User: A lone lysine sits among the histidines, amides and hydrophobic side chains of this site on a bacterial DUF4160 domain-containing protein. How does an 89-residue minibinder meet it?

Target sequence: MVLGFNHNVRYRDEIFHVQTEDSGIDHPHFITLLFKGGVILCSKKTSYADILKTENLHAVVEELMKEQHKEMMRRLKSGEFDDRAFPSGKTL

Starting binder: MSKKERKEEFIRKVNQALENIENNKKVIKELKKEYRKVAKKLKKHKGKKAKELEEEAEDIADKIKGSKNYIGFLPEEIKQLIKKYKEQN

Reply: The complexes discussed here are computed models, and every binding outcome is a prediction drawn from them, with nothing measured.

That lysine is the target's K45, on a surface made mostly of strands. It forms salt bridges with E58 and D59 on the binder's helix 2, which continues across the site through D62, K63, G66, Y70, F73 and E77. Helix 1 rests against the target's loop at G37 and G38.

User: What happens with N24→A and K29→E together, both in helix 1?

Reply: The pair is predicted to improve binding, and this design becomes the running best. Alanine lies against the target's G38 as asparagine did, while position 29 has no lasting contact in either form. Elsewhere, the binder's V27, D62 and Y70 settle against the target's V39, H29 and G38, respectively. A smaller residue at 24 may let the helix sit closer, but neither change is tested alone.

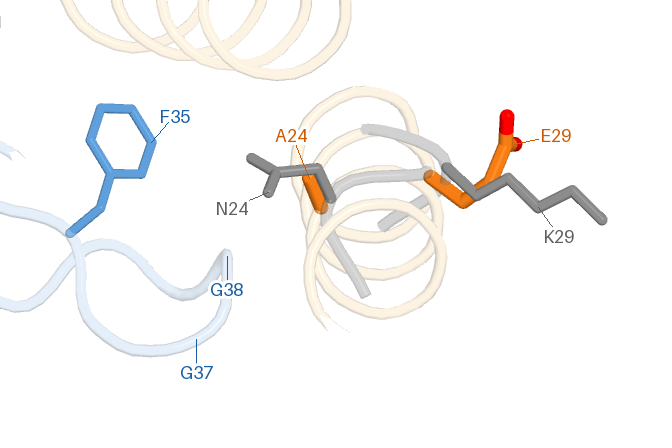
N24→A and K29→E, with old side chains in gray, new ones in orange, and target residues F35, G37 and G38 in blue. The close-ups each come from a single predicted structure, whose polar contacts are dashed; the text goes by what most predictions agree on, which may be fewer bonds.

User: What about G66→E, in helix 2?

Reply: It is predicted to impair binding severely, so glycine stays. The backbone hydrogen bond to the target's Q19 survives, and glutamate adds its own bond to Q19 while pressing against E21, I31 and L33. However, its negative charge lands beside that of E21. Repulsion and crowding probably outweigh the added contacts.

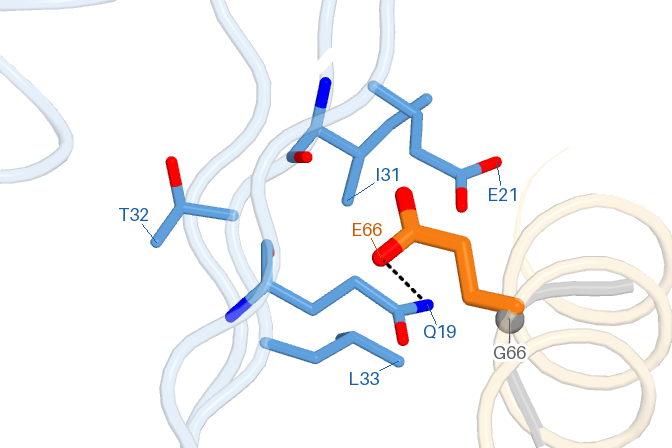
G66→E with target residues Q19, E21, I31 and L33.

User: How do A24→S and V27→F fare in helix 1?

Reply: Predicted binding is essentially unchanged, and neither is kept. Serine stays against the target's G38 and adds a hydrogen bond to its backbone, while phenylalanine reaches I40 as well as V39. The binder's N20 gains contact with G38 as N23 loses it, and D62 gains a salt bridge to the target's K45. These rearrangements bring no net benefit, though one change could mask the other.

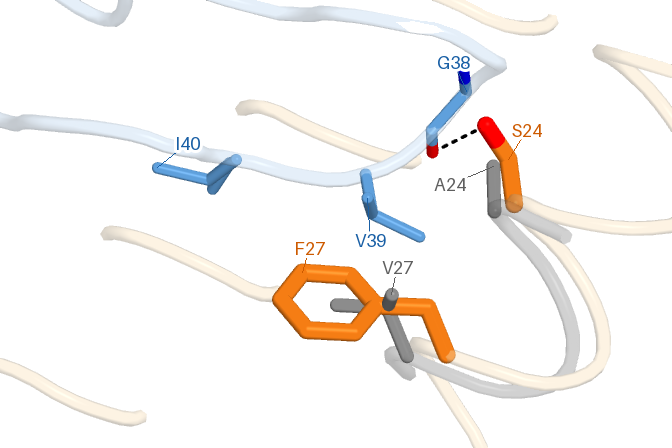
A24→S and V27→F with target residues G38, V39 and I40.

User: And P75→A, in helix 2?

Reply: This change is predicted to improve binding and joins the running best. Neither residue holds a contact with the target, but the binder's nearby F73 now also rests against the target's N8. Proline lacks the backbone hydrogen needed for regular helical bonding, so alanine plausibly steadies the helix that presents F73.

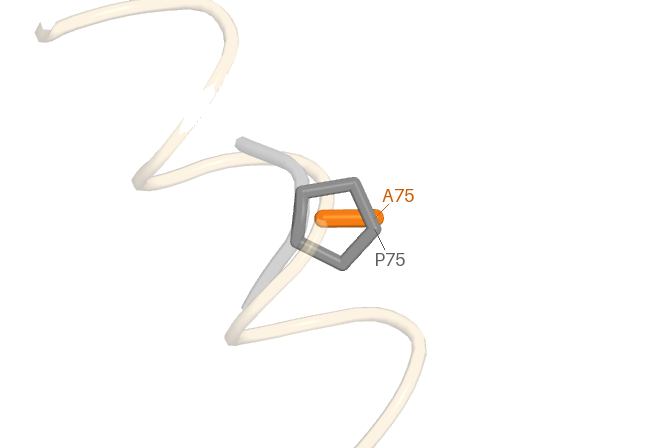
P75→A on the binder, with no target residue near enough to draw.

User: What comes of N20→L in helix 1 with F73→N in helix 2?

Reply: Together they are predicted to impair binding greatly, and both are dropped. Leucine keeps position 20 against the target's G37. At 73, a ring spanning the target's N6, N8 and H17 gives way to a hydrogen bond with N6. The binder's E77 also loses its bond to N8, and E58 its contact with the target's H29. Losing the ring looks the likelier cause, though this design cannot separate the changes.

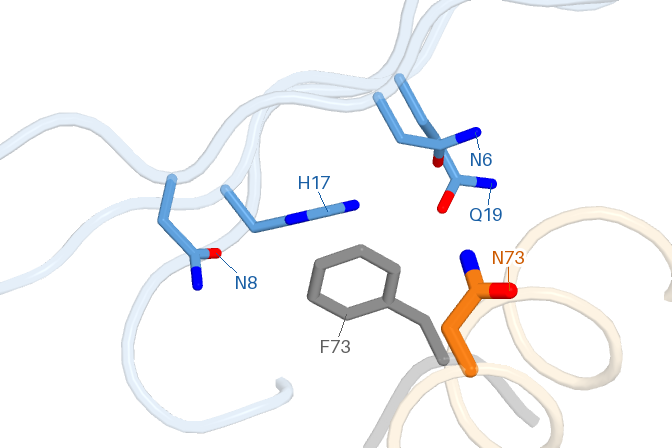
F73→N with target residues N6, N8, H17 and Q19.

User: What does K63→S do in helix 2?

Reply: It is predicted to impair binding sharply, so lysine remains. Lysine lies along the target's I40, which serine only grazes, and the binder's D62 no longer nestles against the target's H29. The long hydrocarbon stem of lysine probably serves as a hydrophobic cover for I40.

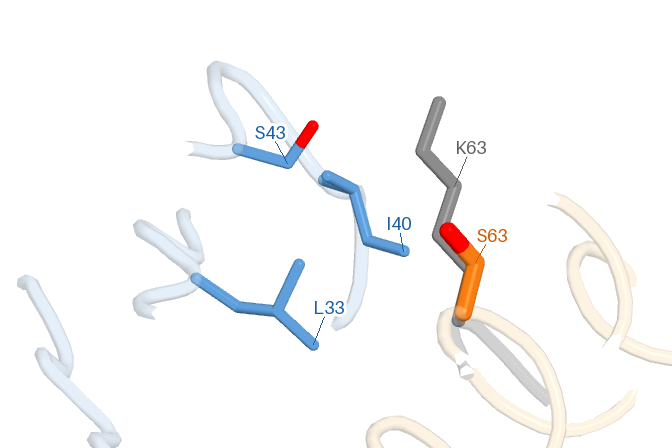
K63→S with target residues L33, I40 and S43.

User: How about N69→G, in the same helix?

Reply: Binding is predicted to stay about level, and the running best stands. Asparagine only brushes the target's Q19 and E21, and glycine still brushes Q19, so there seems to be little interaction to lose.

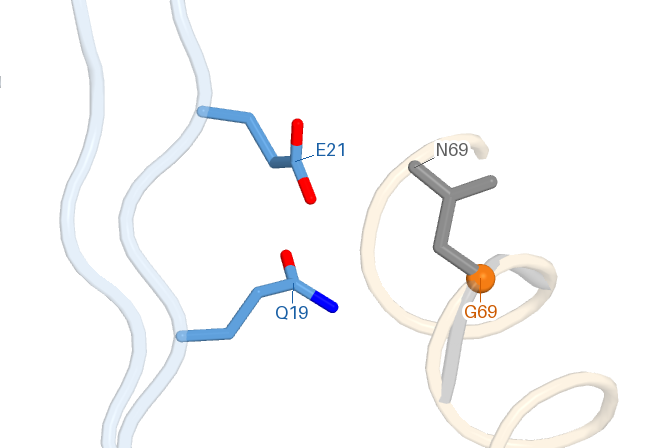
N69→G with target residues Q19 and E21.

User: What does N20→L do by itself?

Reply: It leaves predicted binding much the same and is not adopted. Leucine touches the target's G37 as asparagine does, although the binder's D62, Y70 and F73 lose their close fit with H29, G38 and N8, respectively. This points to F73→N as the main source of harm in the earlier pair.

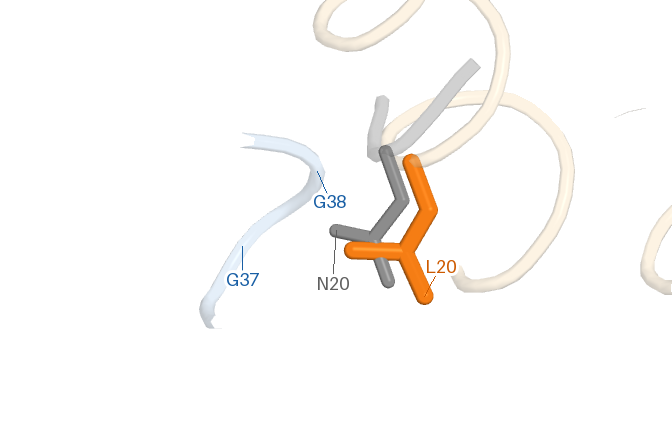
N20→L with target residues G37 and G38.

User: And K25→E, in helix 1?

Reply: Reversing this charge is predicted to improve binding, and E25 is carried forward. Neither side chain consistently reaches the target and no other contact shifts, so the contacts do not explain the gain. Longer-range electrostatics or helix stability might contribute.

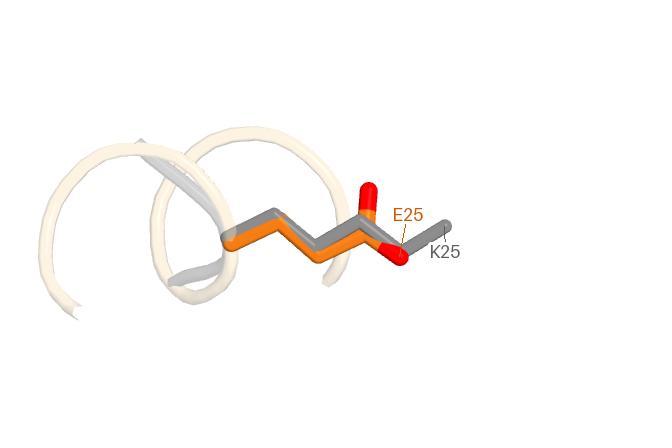
K25→E on the binder, with no target residue near enough to draw.

User: What about F73→Y?

Reply: No real difference in binding is predicted, so phenylalanine is retained. Tyrosine covers the same target residues, N6, N8 and H17. That suggests the aromatic ring does the work and the hydroxyl adds little.

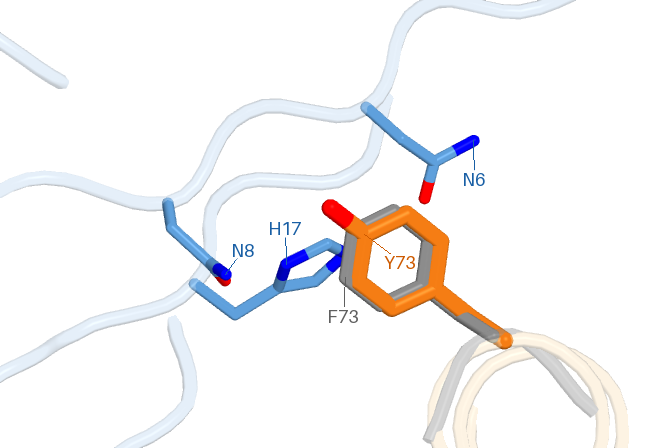
F73→Y with target residues N6, N8 and H17.

User: How does the design with K63→N compare?

Reply: The change is predicted to impair binding and is set aside. Asparagine still meets the target's I40 and adds a hydrogen bond to S43, while the binder's D62 gains a salt bridge to K45. However, both E58 and D62 lose their snug fit against the target's H29. Merely touching I40 seems insufficient, and lysine's length may help seat the helix.

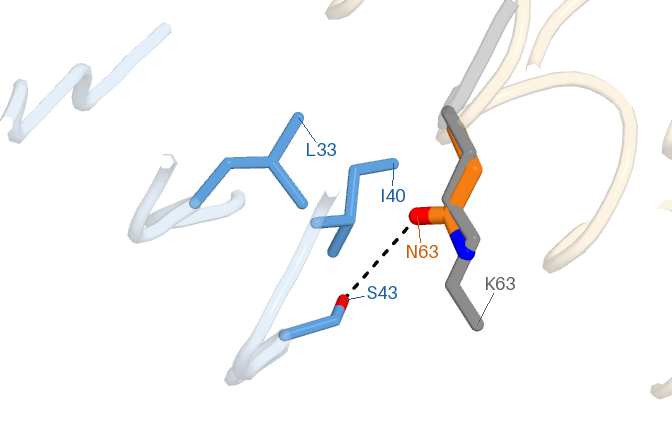
K63→N with target residues L33, I40 and S43.

User: What follows from D62→R, next door?

Reply: Arginine is predicted to impair binding, so aspartate stays. It remains against the target's H29 and I31, but gives up the hydrogen bond to H29 and brings a positive charge up against K45. The binder's E58 also loses its salt bridge to K45 and its contact with H29. Repulsion probably unsettles this charged cluster.

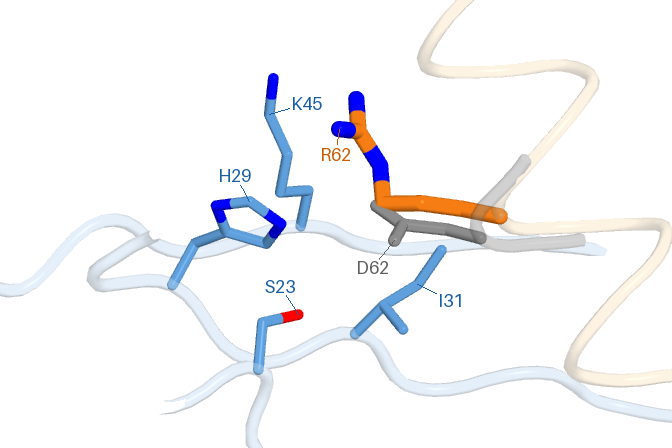
D62→R with target residues S23, H29, I31 and K45.

User: And D59→H, a turn earlier in helix 2?

Reply: This is predicted to impair binding relative to the running best, which keeps D59. The salt bridge to the target's K45 is traded for a hydrogen bond to S43, and the binder's E58 gains one to the target's H27. Those bonds apparently do not make up for the lost charge pair.

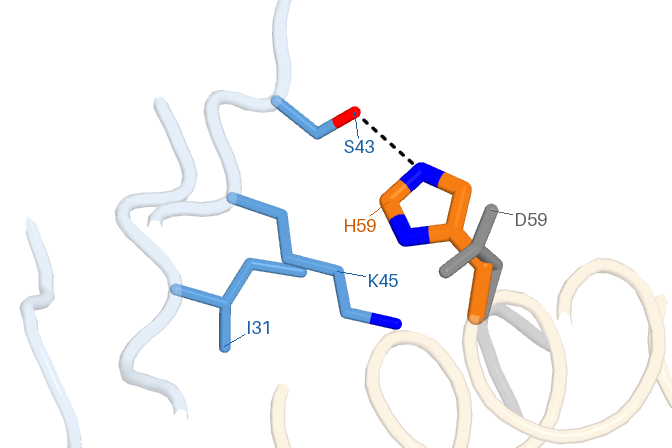
D59→H with target residues I31, S43 and K45.

User: What happens with G66→S?

Reply: Serine is predicted to impair binding and is not kept. The backbone still bonds to the target's Q19, and the side chain bonds to E21 and touches L33, but the binder's D62 loses its close fit with H29. Since even a small neutral side chain carries a cost, space is probably tight here, with glutamate's bulk and charge making its penalty larger.

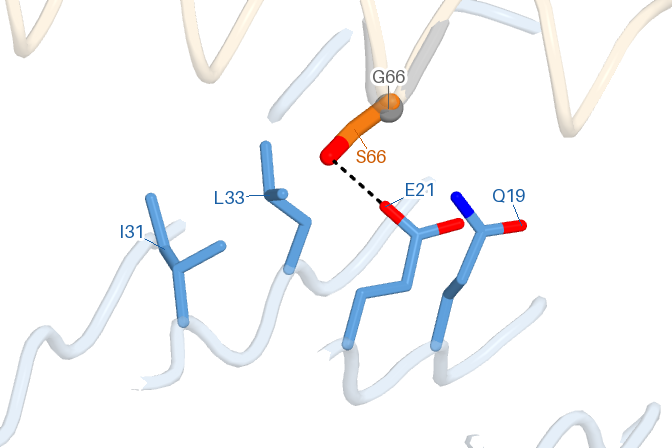
G66→S with target residues Q19, E21, I31 and L33.

User: How about its neighbor, S67→A?

Reply: It is predicted to impair binding, so serine remains. Serine skims the target's F35 and I40, whereas alanine skims only F35, and the binder's N23 loses contact with the target's G38. Such faint contacts do not clearly explain the result.

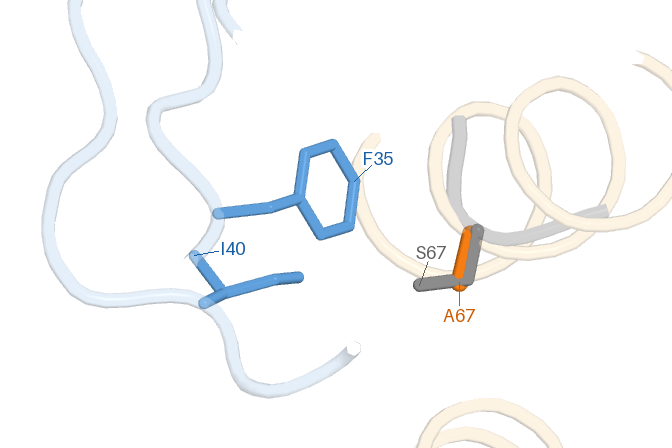
S67→A with target residues F35 and I40.

User: What does V27→L do in helix 1?

Reply: Leucine is predicted to impair binding, and valine stays. The contact moves from the target's V39 to I40. Phenylalanine reached I40 while keeping V39 and was tolerated alongside A24→S, so losing V39 may matter more than added size.

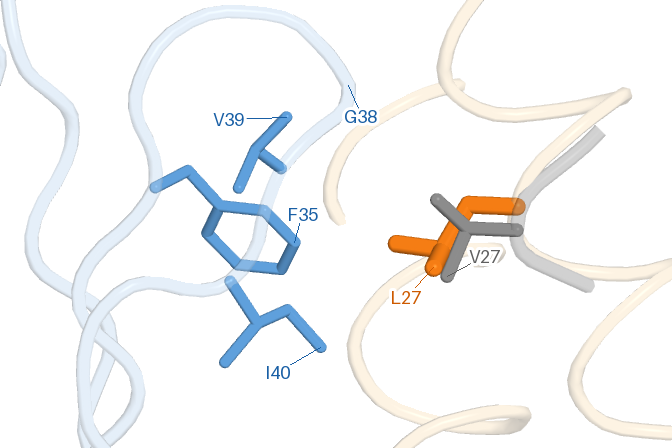
V27→L with target residues F35, G38, V39 and I40.

User: Which design is best overall?

Reply: It is the one carrying N24→A, K25→E, K29→E and P75→A, which together are predicted to improve binding greatly over the start, with a confidently modelled interface. Of these positions, only 24 is in steady contact with the target.

Final binder: MSKKERKEEFIRKVNQALENIENAEKVIEELKKEYRKVAKKLKKHKGKKAKELEEEAEDIADKIKGSKNYIGFLAEEIKQLIKKYKEQN

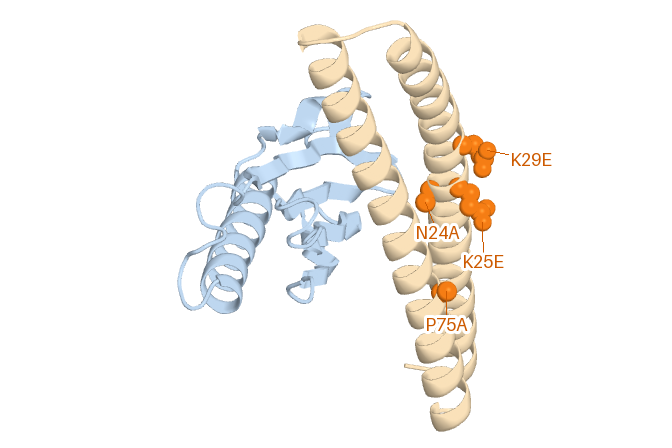
The whole final complex, with the target in pale blue, the binder in pale orange and side chains that differ from the start as orange spheres.

User: So what does this target want from a binder?

Reply: The predictions favor a helix laid across the strands, with acidic E58 and D59 facing the target's K45 and D62 hydrogen bonding to H29. They favor lysine's long chain at 63 over the target's I40, glycine at 66 with its backbone bonded to Q19, and serine at 67. Farther along, an aromatic ring at 73, either F or Y, covers the target's N6, N8 and H17. The binder's Y70 lies against H17, F35 and G38, and E77 bonds to N8, though these, like E58, are never varied.

On helix 1, the favored design has N20, N23 and a small A24 against the target's G37 and G38, with valine at 27 against V39. Away from the interface, the predictions prefer alanine to proline at 75 and glutamate to lysine at 25.

They disfavor positive charge beside the target's K45, losing the acid at 59, shortening 63, adding a side chain at 66, leucine at 27 and, by inference, removing the ring at 73. Extra hydrogen bonds are not expected to compensate for a disturbed fit.